Our target is SigI, an RNA polymerase sigma factor from Bacillota, one of the proteins that direct the polymerase to promoters.

Here is its sequence: MEELARIVERAKNDDETRNALIQDYTPFILKTASGFSKRYIDKRVDEEYSIGLIAFNEAIDRFESSRGISFLTFARTIIRRRLIDHYRKDVKVRNQIYLEVSDEEKPGVEYSLSMERFRARIEQEERMNEITEYSKDLLGFGITFSSLVKICPRKKDARERAVEAAKAVAADPDLYGYLIEKKMLPLKEIEKRVPQSRKTLERHRNYIIAIVLILAGDYYYLQDYIKGIEG

And here is our starting design, a 76-residue minibinder: MDLFELFEKAIKSGDKEDFLEALEKLKEEKKKVEENPDNEERKEKIQELIFLFIVFALFNFDNGDEEIIEEVEELF

This is the structural model for those sequences.
């Protein structure tokens, strides 16, 4: 039985494998899109399905097994983000057109409010899902939010050095794989990549791990709220 | 202004004072939720915001100084 991650890697460069993978996972795509929109938008099922197909295809191209998340988890995230973007864009365009023509030609207020509440609910659920999963990933390393706040480097330059080390790990599939598998930082290899001593890296170990998990993990909402890490 | 909107303003500006202002409002709302815990929607919203403030404080180097971290510790 071939691992899904290897099938996805082959699909990147083989159209026959890609098409078979999409066919085999069409029920997954449909369920993800329907579950996301199910309650409020029956008439948009075909549109959401098409968006889901495009997103699934994008997920094949962008998937990196070295990041330590399953392909289906990665694909679900991309599908949901594309659906959120679709609803946000669709509302803006309609509102612009109606403001230029007439207020009386706007969609009904109840419909517009319903769509806004639906979208806000979905975004909140996705943010809370990411926070919950991030907390679980941290716990796998013996780290809690409370412990991170206590050990967080207090000086800006100490934080910048921790970010530098975390970026080195997140960017290298072998280092990230080591971290996920061993639940330990590859300190020897990190020392070769950054101008920091092993003692400094050890002191900030848990903070560095927390950053790596955001940078390389499936936490797209959290990444959007943390500008300084990605710059 | 809505508390979530205050948080997003603080993130966009990267301004320590905007973040501390939003955080103080969050502490006020957290206390209100604790005094009247029957509103599940408000409770869930406050829980989300607490986590977002913690994540921002931990990893925002434009605003990451000792005062921000100390103020966030009070959420625990």
């Amino acid at each position: 039985m071939e691992e899904l991650a290897r099938i996805v890697e082959r699909a990147k460069n083989d159209d026959e494998t890609r098409n078979a993978l999409i066919q085999d996972y069409t029920p997954f795509i449909l369920k993800t899109a329907s579950g996301f929109s199910k309650r409020y938008i029956d008439k948009r099922v075909d549109e959401e399905y098409s968006i889901g197909l495009i997103a699934f295809n994008e997920a094949i191209d962008r998937f990196e097994s070295s990041r330590g998340i399953s392909f289906l988890t990665f694909a679900r995230t991309i599908i949901r983000r594309r659906l959120i973007d679709h609803y946000r864009k669709d509302v803006k365009v309609r509102n612009q057109i109606y403001l230029e023509v007439s207020d009386e030609e706007k969609p009904g207020v109840e419909y517009s409010l319903s769509m806004e509440r639906f979208r806000a609910r979905i975004e909140q659920e996705e943010r809370m899902n990411e926070i919950t999963e991030y907390s679980k990933d941290l716990l796998g390393f013996g780290i809690t939010f409370s412990s991170l706040v206590k050990i967080c480097p207090r000086k800006k330059d100490a934080r910048e050095r921790a970010v530098e080390a975390a970026k080195a790990v997140a960017a290298d599939p072998d280092l990230y794989g080591y971290l996920i598998e061993k639940k330990m930082l590859p300190l020897k290899e990190i020392e070769k990549r950054v101008p920091q001593s092993r003692k400094t890296l050890e002191r900030h170990r848990n903070y560095i791990i927390a950053i790596v998990l955001i940078l390389a993990g499936d936490y797209y909402y959290l990444q959007d709220y943390i500008k300084g890490i990605e710059g | 202004m809505d508390l979530f909107e205050l948080f997003e303003k603080a993130i966009k500006s990267g301004d320590k004072e905007d973040f501390l202002e939003a955080l103080e409002k969050l502490k006020e709302e957290k206390k209100k939720v604790e005094e009247n815990p029957d509103n599940e929607e408000r409770k869930e919203k406050i829980q989300e915001l607490i986590f977002l403030f913690i994540v921002f404080a931990l990893f925002n180097f434009d605003n990451g100084d000792e005062e921000i971290i100390e103020e966030v510790e009070e959420l625990f």

The site is a largely helical surface. Its hydrophobic residues include I131, F145, V149, Y207, Y225 and I226, and they are accompanied by the basic residues R127, R154, R159 and K227. The binder lays helix 3 and the following loop across this surface, with helices 1 and 4 also making contact. Any residue I number above 100 is the target's; the rest are the binder's.

All the structures and binding effects here are computed, and none is measured. Each variant is built on the best design so far, which I call the baseline, and compared with it.

We begin with K25R, whose predicted association with the target is on par with the baseline. Position 25 is in helix 2, and neither lysine nor arginine makes steady contact with SigI there. We keep the starting design.

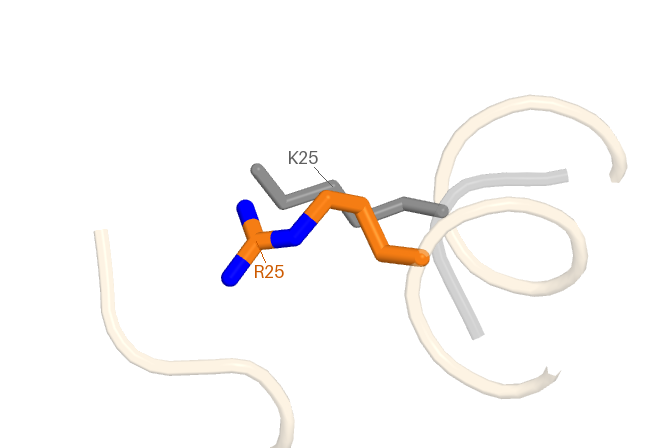
K25R, with no target residue near enough to draw; in the close-ups, old side chains are gray, new ones orange and target residues blue. The close-ups each come from a single predicted structure, whose polar contacts are dashed; the discussion ignores those that don't recur across predictions.

Introduced into the baseline, F51I+I54V+L58T produces a predicted gain in binding. All three side chains, in helix 3, get smaller. Position 51 keeps I131 and trades M128 for F145, while V54 keeps F145 and adds V149. T58 retains V149, C152 and the backbone hydrogen bond to Y207, and F59 picks up the L148 contact that L58 had. Less bulk may let the helix settle better, though we can't credit any single substitution. This becomes the baseline.

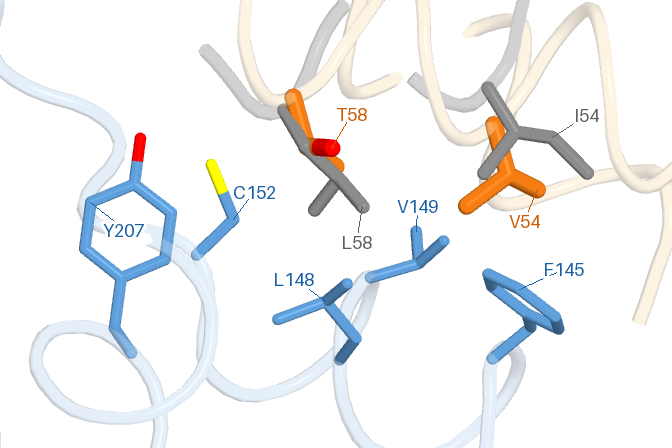
L58T and I54V beside target residues F145, L148, V149, C152 and Y207.

Next comes N60Y, which the modelling says disfavors binding. In this loop, asparagine only grazes K227, and tyrosine only grazes Y225. Meanwhile F61 loses R159 and V163, and I69 loses C152. The ring seems to disturb its neighbors while gaining little itself, so we leave it out.

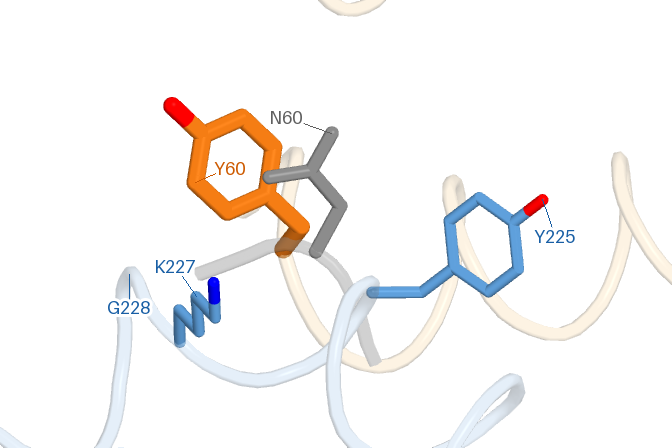
N60Y with target residues Y225, K227 and G228.

For T58Q+N60E, the computed call is strongly unfavorable. No reliable pose emerges, so we have no new contacts to read. A long, polar glutamine may fit poorly where threonine lay against V149 and C152, but the added loop charge could also matter. The baseline stands.

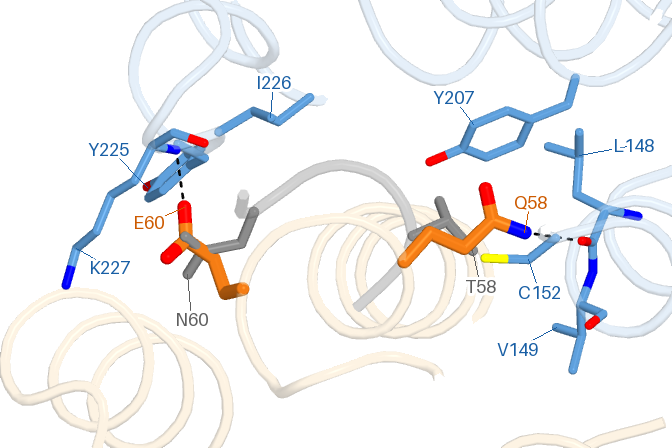
T58Q and N60E, with target residues including V149, C152, Y207 and K227.

I69V is predicted to be detrimental to binding. In helix 4, isoleucine rests against C152 and R154, whereas valine touches V149 instead. Other contacts shift too: T58 loses C152 and its backbone hydrogen bond to Y207. Removing one methyl group appears enough to reseat this part of the binder, and we keep the isoleucine.

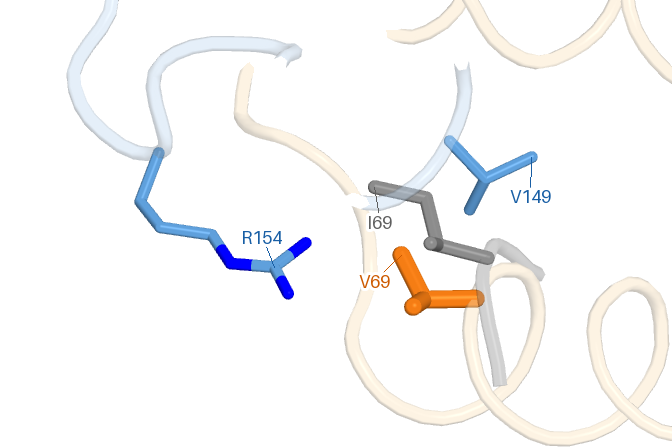
I69V near target residues V149 and R154, with the old binder laid onto the new pose.

After I69A+E73R+F76L, modelled binding deteriorates sharply, and there is no trustworthy pose. In the baseline, I69 touches C152 and R154, E73 forms a salt bridge with R154, and the terminal F76 touches S146. Shrinking the hydrophobic side chains while turning that salt bridge into a likely repulsion could explain the result. We discard all three.

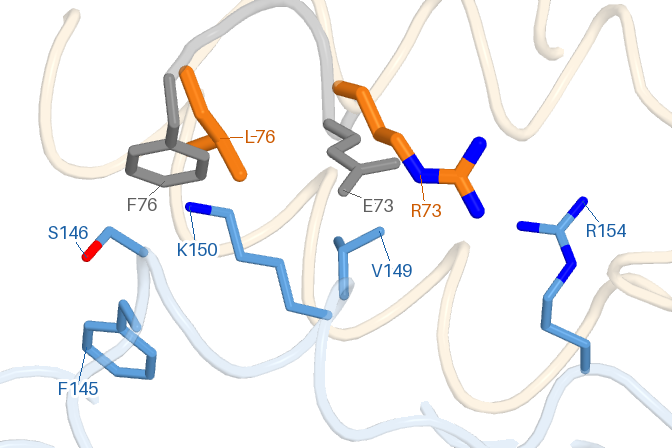
E73R and F76L with target residues F145, S146, V149, K150 and R154.

For the binder carrying I51M+V55N, predicted association is heavily disfavored relative to the baseline. Again the pose is uncertain. I51 sits against I131 and F145, and V55 lightly brushes F145 and L222. Asparagine could be costly in such greasy surroundings, where its amide has few partners, but we can't separate it from the methionine. Neither is kept.

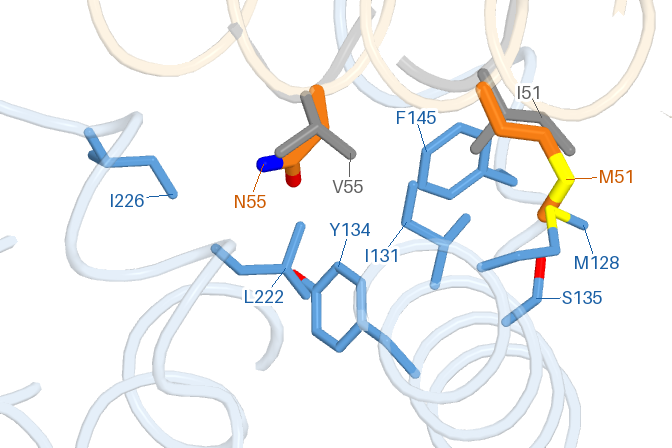
I51M and V55N among target residues including I131, Y134, F145, L222 and I226.

Now F56A, which produces a gain in computed binding. Both phenylalanine and alanine at this helix 3 position make only glancing contact with Y225, so the contacts don't explain the improvement. We carry the alanine forward.

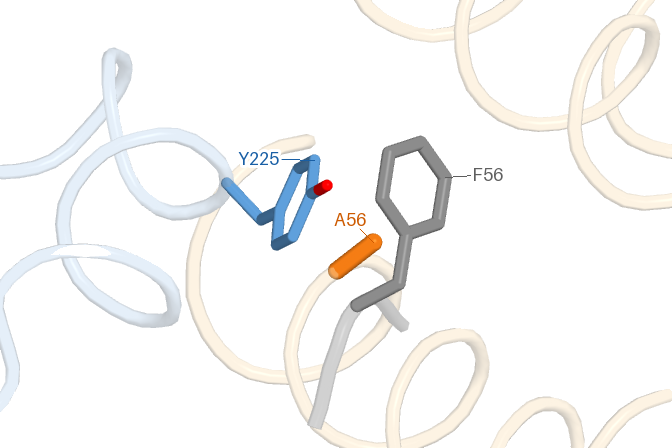
F56A beside target residue Y225.

Applied to that baseline, E8D+K25R+K27R is expected to favor binding. In helix 1, the shorter aspartate preserves the hydrogen bond to Y225, and positions 25 and 27 remain away from the target. Farther off, F59 gains Y134 and a backbone hydrogen bond with I229, and I69 gains R159. K25R was neutral alone earlier, but the source of this gain is unresolved. All three stay.

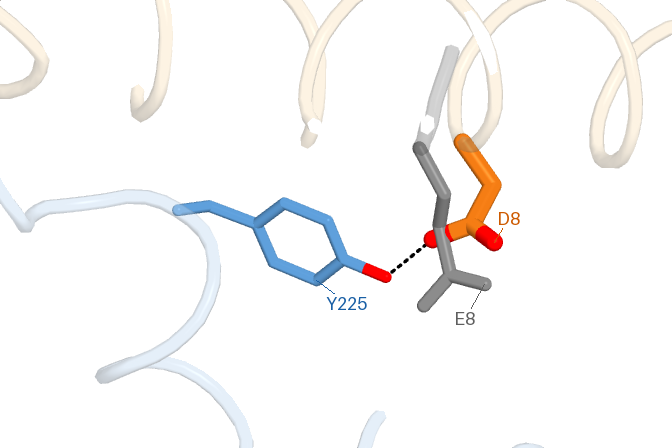
E8D beside target residue Y225.

With E48A+I51G+F59L, the predicted verdict is favorable. A48 still touches M128, while G51 all but gives up I131 and F145. L59 keeps Y207, I211 and I226 from phenylalanine's much wider reach. In helix 1, however, F4 gains Q124 and M128, and D8 forms a salt bridge with R127. Perhaps trimming helix 3 lets helix 1 engage more closely. This is our new baseline.

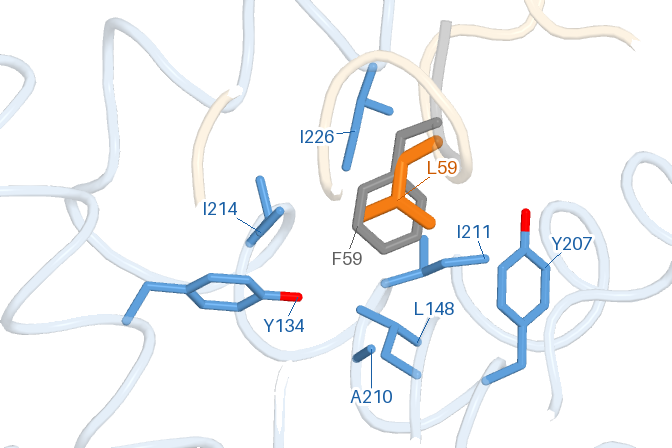
F59L with target residues including Y134, Y207, I211, I214 and I226.

V54K+L59K+I69W is predicted to be severely detrimental, and it yields no dependable pose. V54 lies against F145 and L148, and L59 against Y207, I211 and I226. Lysines there would probably bury charge in hydrophobic patches, while tryptophan may crowd C152 and R154. We keep none of them.

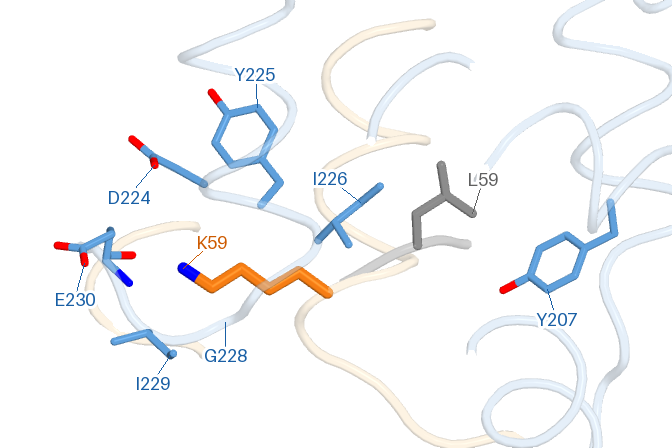
L59K near target residues Y207, Y225, I226 and I229, with the variant laid onto the earlier pose.

After N63D, modelled binding remains comparable. The loop asparagine has no steady contact, and aspartate only skims R154 and K156, while G64 loses a backbone hydrogen bond to R159. A negative charge near basic residues sounds attractive, but no salt bridge forms. The baseline is unchanged.

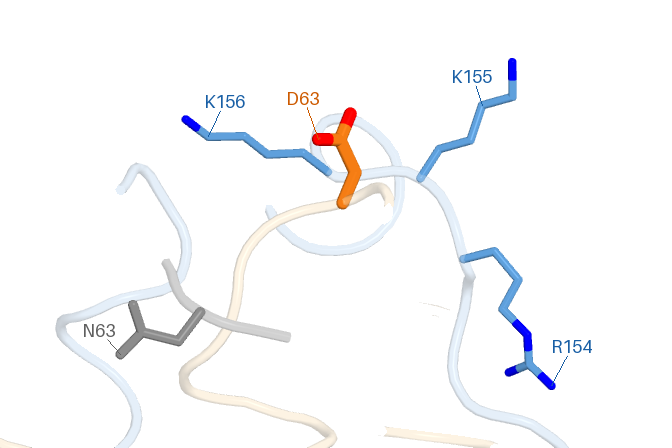
N63D near target residues R154, K155 and K156, with the old binder laid onto the new pose.

For D2S+I11A, predicted association is favored over the baseline. Position 2 gives up a faint contact with Q124. A11 still rests on Y225, and both its backbone and that of K12 now hydrogen-bond to K227. K12 also reaches Y225, although it comes near the like-charged R127. The smaller residue at 11 may let helix 1 draw closer, but we haven't isolated it. We adopt both.

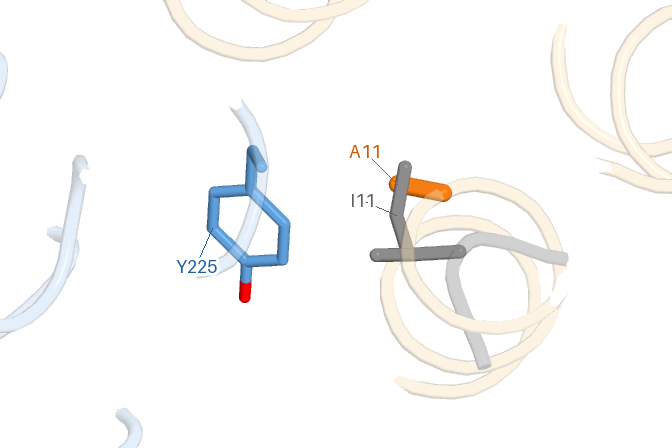
I11A beside target residue Y225.

Introduced into this baseline, I69L+E73Y produces a predicted loss in binding. L69 adds V149 and C152 to its R154 contact, and Y73 adds S146 and a hydrogen bond to K150. But the salt bridge to R154 disappears, as do the backbone bonds from A11 and K12 to K227. Those polar interactions may be worth more than the extra packing, and we retain I69 and E73.

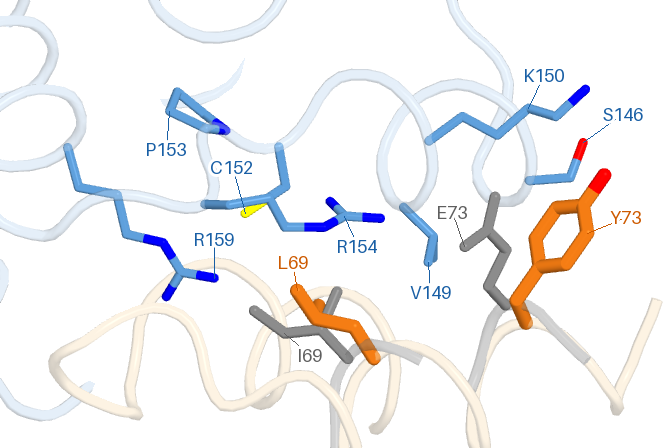
E73Y and I69L with target residues including S146, V149, K150, C152 and R154.

N60G+E66Y+I69D disfavors binding in the calculation. Position 60 exchanges its K227 contact and backbone bond to R159 for a backbone bond with Y225. In helix 4, Y66 keeps R154 and adds C152, plus hydrogen bonds to the backbone of V149 and R154. D69, though, leaves R154 and scarcely reaches V149. Losing the isoleucine may contribute, as I69V suggests. The baseline holds.

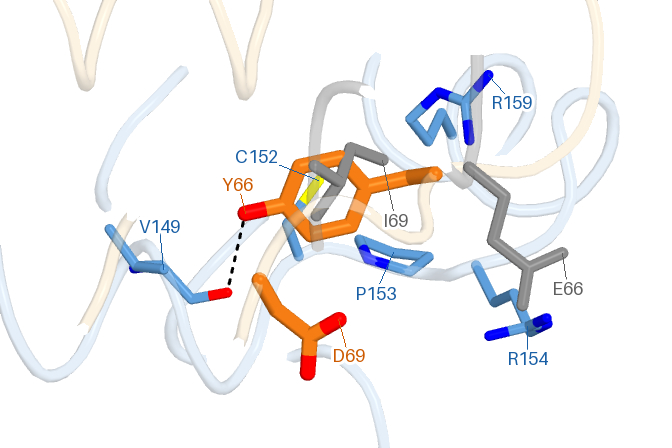
E66Y and I69D with target residues V149, C152, P153, R154 and R159.

For L49Y+L52F+L59Y, the computed call is strongly unfavorable. Y49 keeps M128, and F52 adds R127, M128 and L222 to I131 and Y225. Y59 adds I211, I214 and a hydrogen bond to Y134 to its Y207 and I226 contacts. Yet A11 and K12 lose their backbone bonds to K227, and N60 loses its bond to R159. The rings may push the binder out of position, though the contacts hardly explain so large a drop. We set them aside.

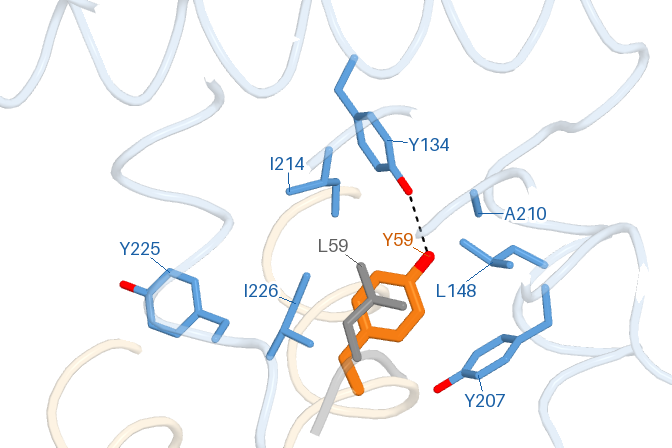
L59Y with target residues including Y134, Y207, I214 and I226.

The best design overall is therefore the baseline reached with D2S+I11A. It is predicted to bind far better than the start, with a confidently modelled interface. It carries D2S+E8D+I11A+K25R+K27R+E48A+F51G+I54V+F56A+L58T+F59L.

Its sequence is: MSLFELFDKAAKSGDKEDFLEALERLREEKKKVEENPDNEERKEKIQALIGLFVVAATLNFDNGDEEIIEEVEELF

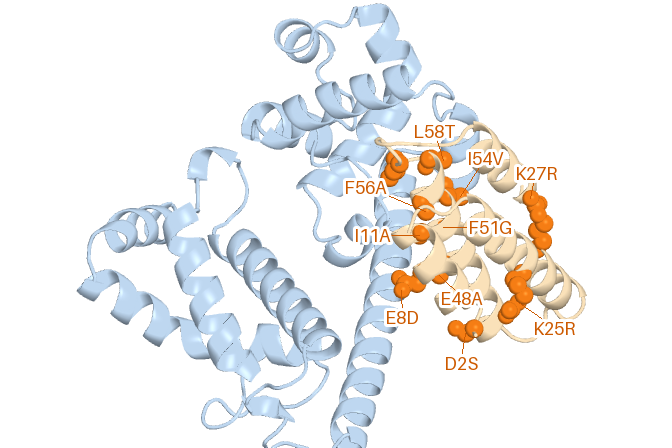
The final complex, with the target pale blue, the binder pale orange and side chains that differ from the start as orange spheres.

So what does SigI want from a binder? The predictions favor a compact, mostly hydrophobic face along helix 3 and its loop: L52 on I131 and Y225, V54 on F145 and L148, V55 on Y134 and I226, T58 on V149 and C152, and L59 on Y207 and I226. Beside them, F61 spreads its ring across V163, Y207, I211 and I226. Small residues suit 48, 51 and 56, although only 56 is tested alone.

On one flank, the favored design gathers F7, a small A11 and K12 around Y225, with backbone bonds to K227 and an acidic residue at 8 facing R127. On the other, it keeps isoleucine at 69 and glutamate at 73 against R154, with F76 on F145 and V149.

The predictions argue against tyrosine at 60 and valine at 69. Less directly, since these come in combinations, they discourage lysine at 54 and 59, amides at 55 and 58, giving up the acid at 73, and loading 49, 52 and 59 with rings together. On this surface, they tend to favor a close fit over a larger collection of contacts.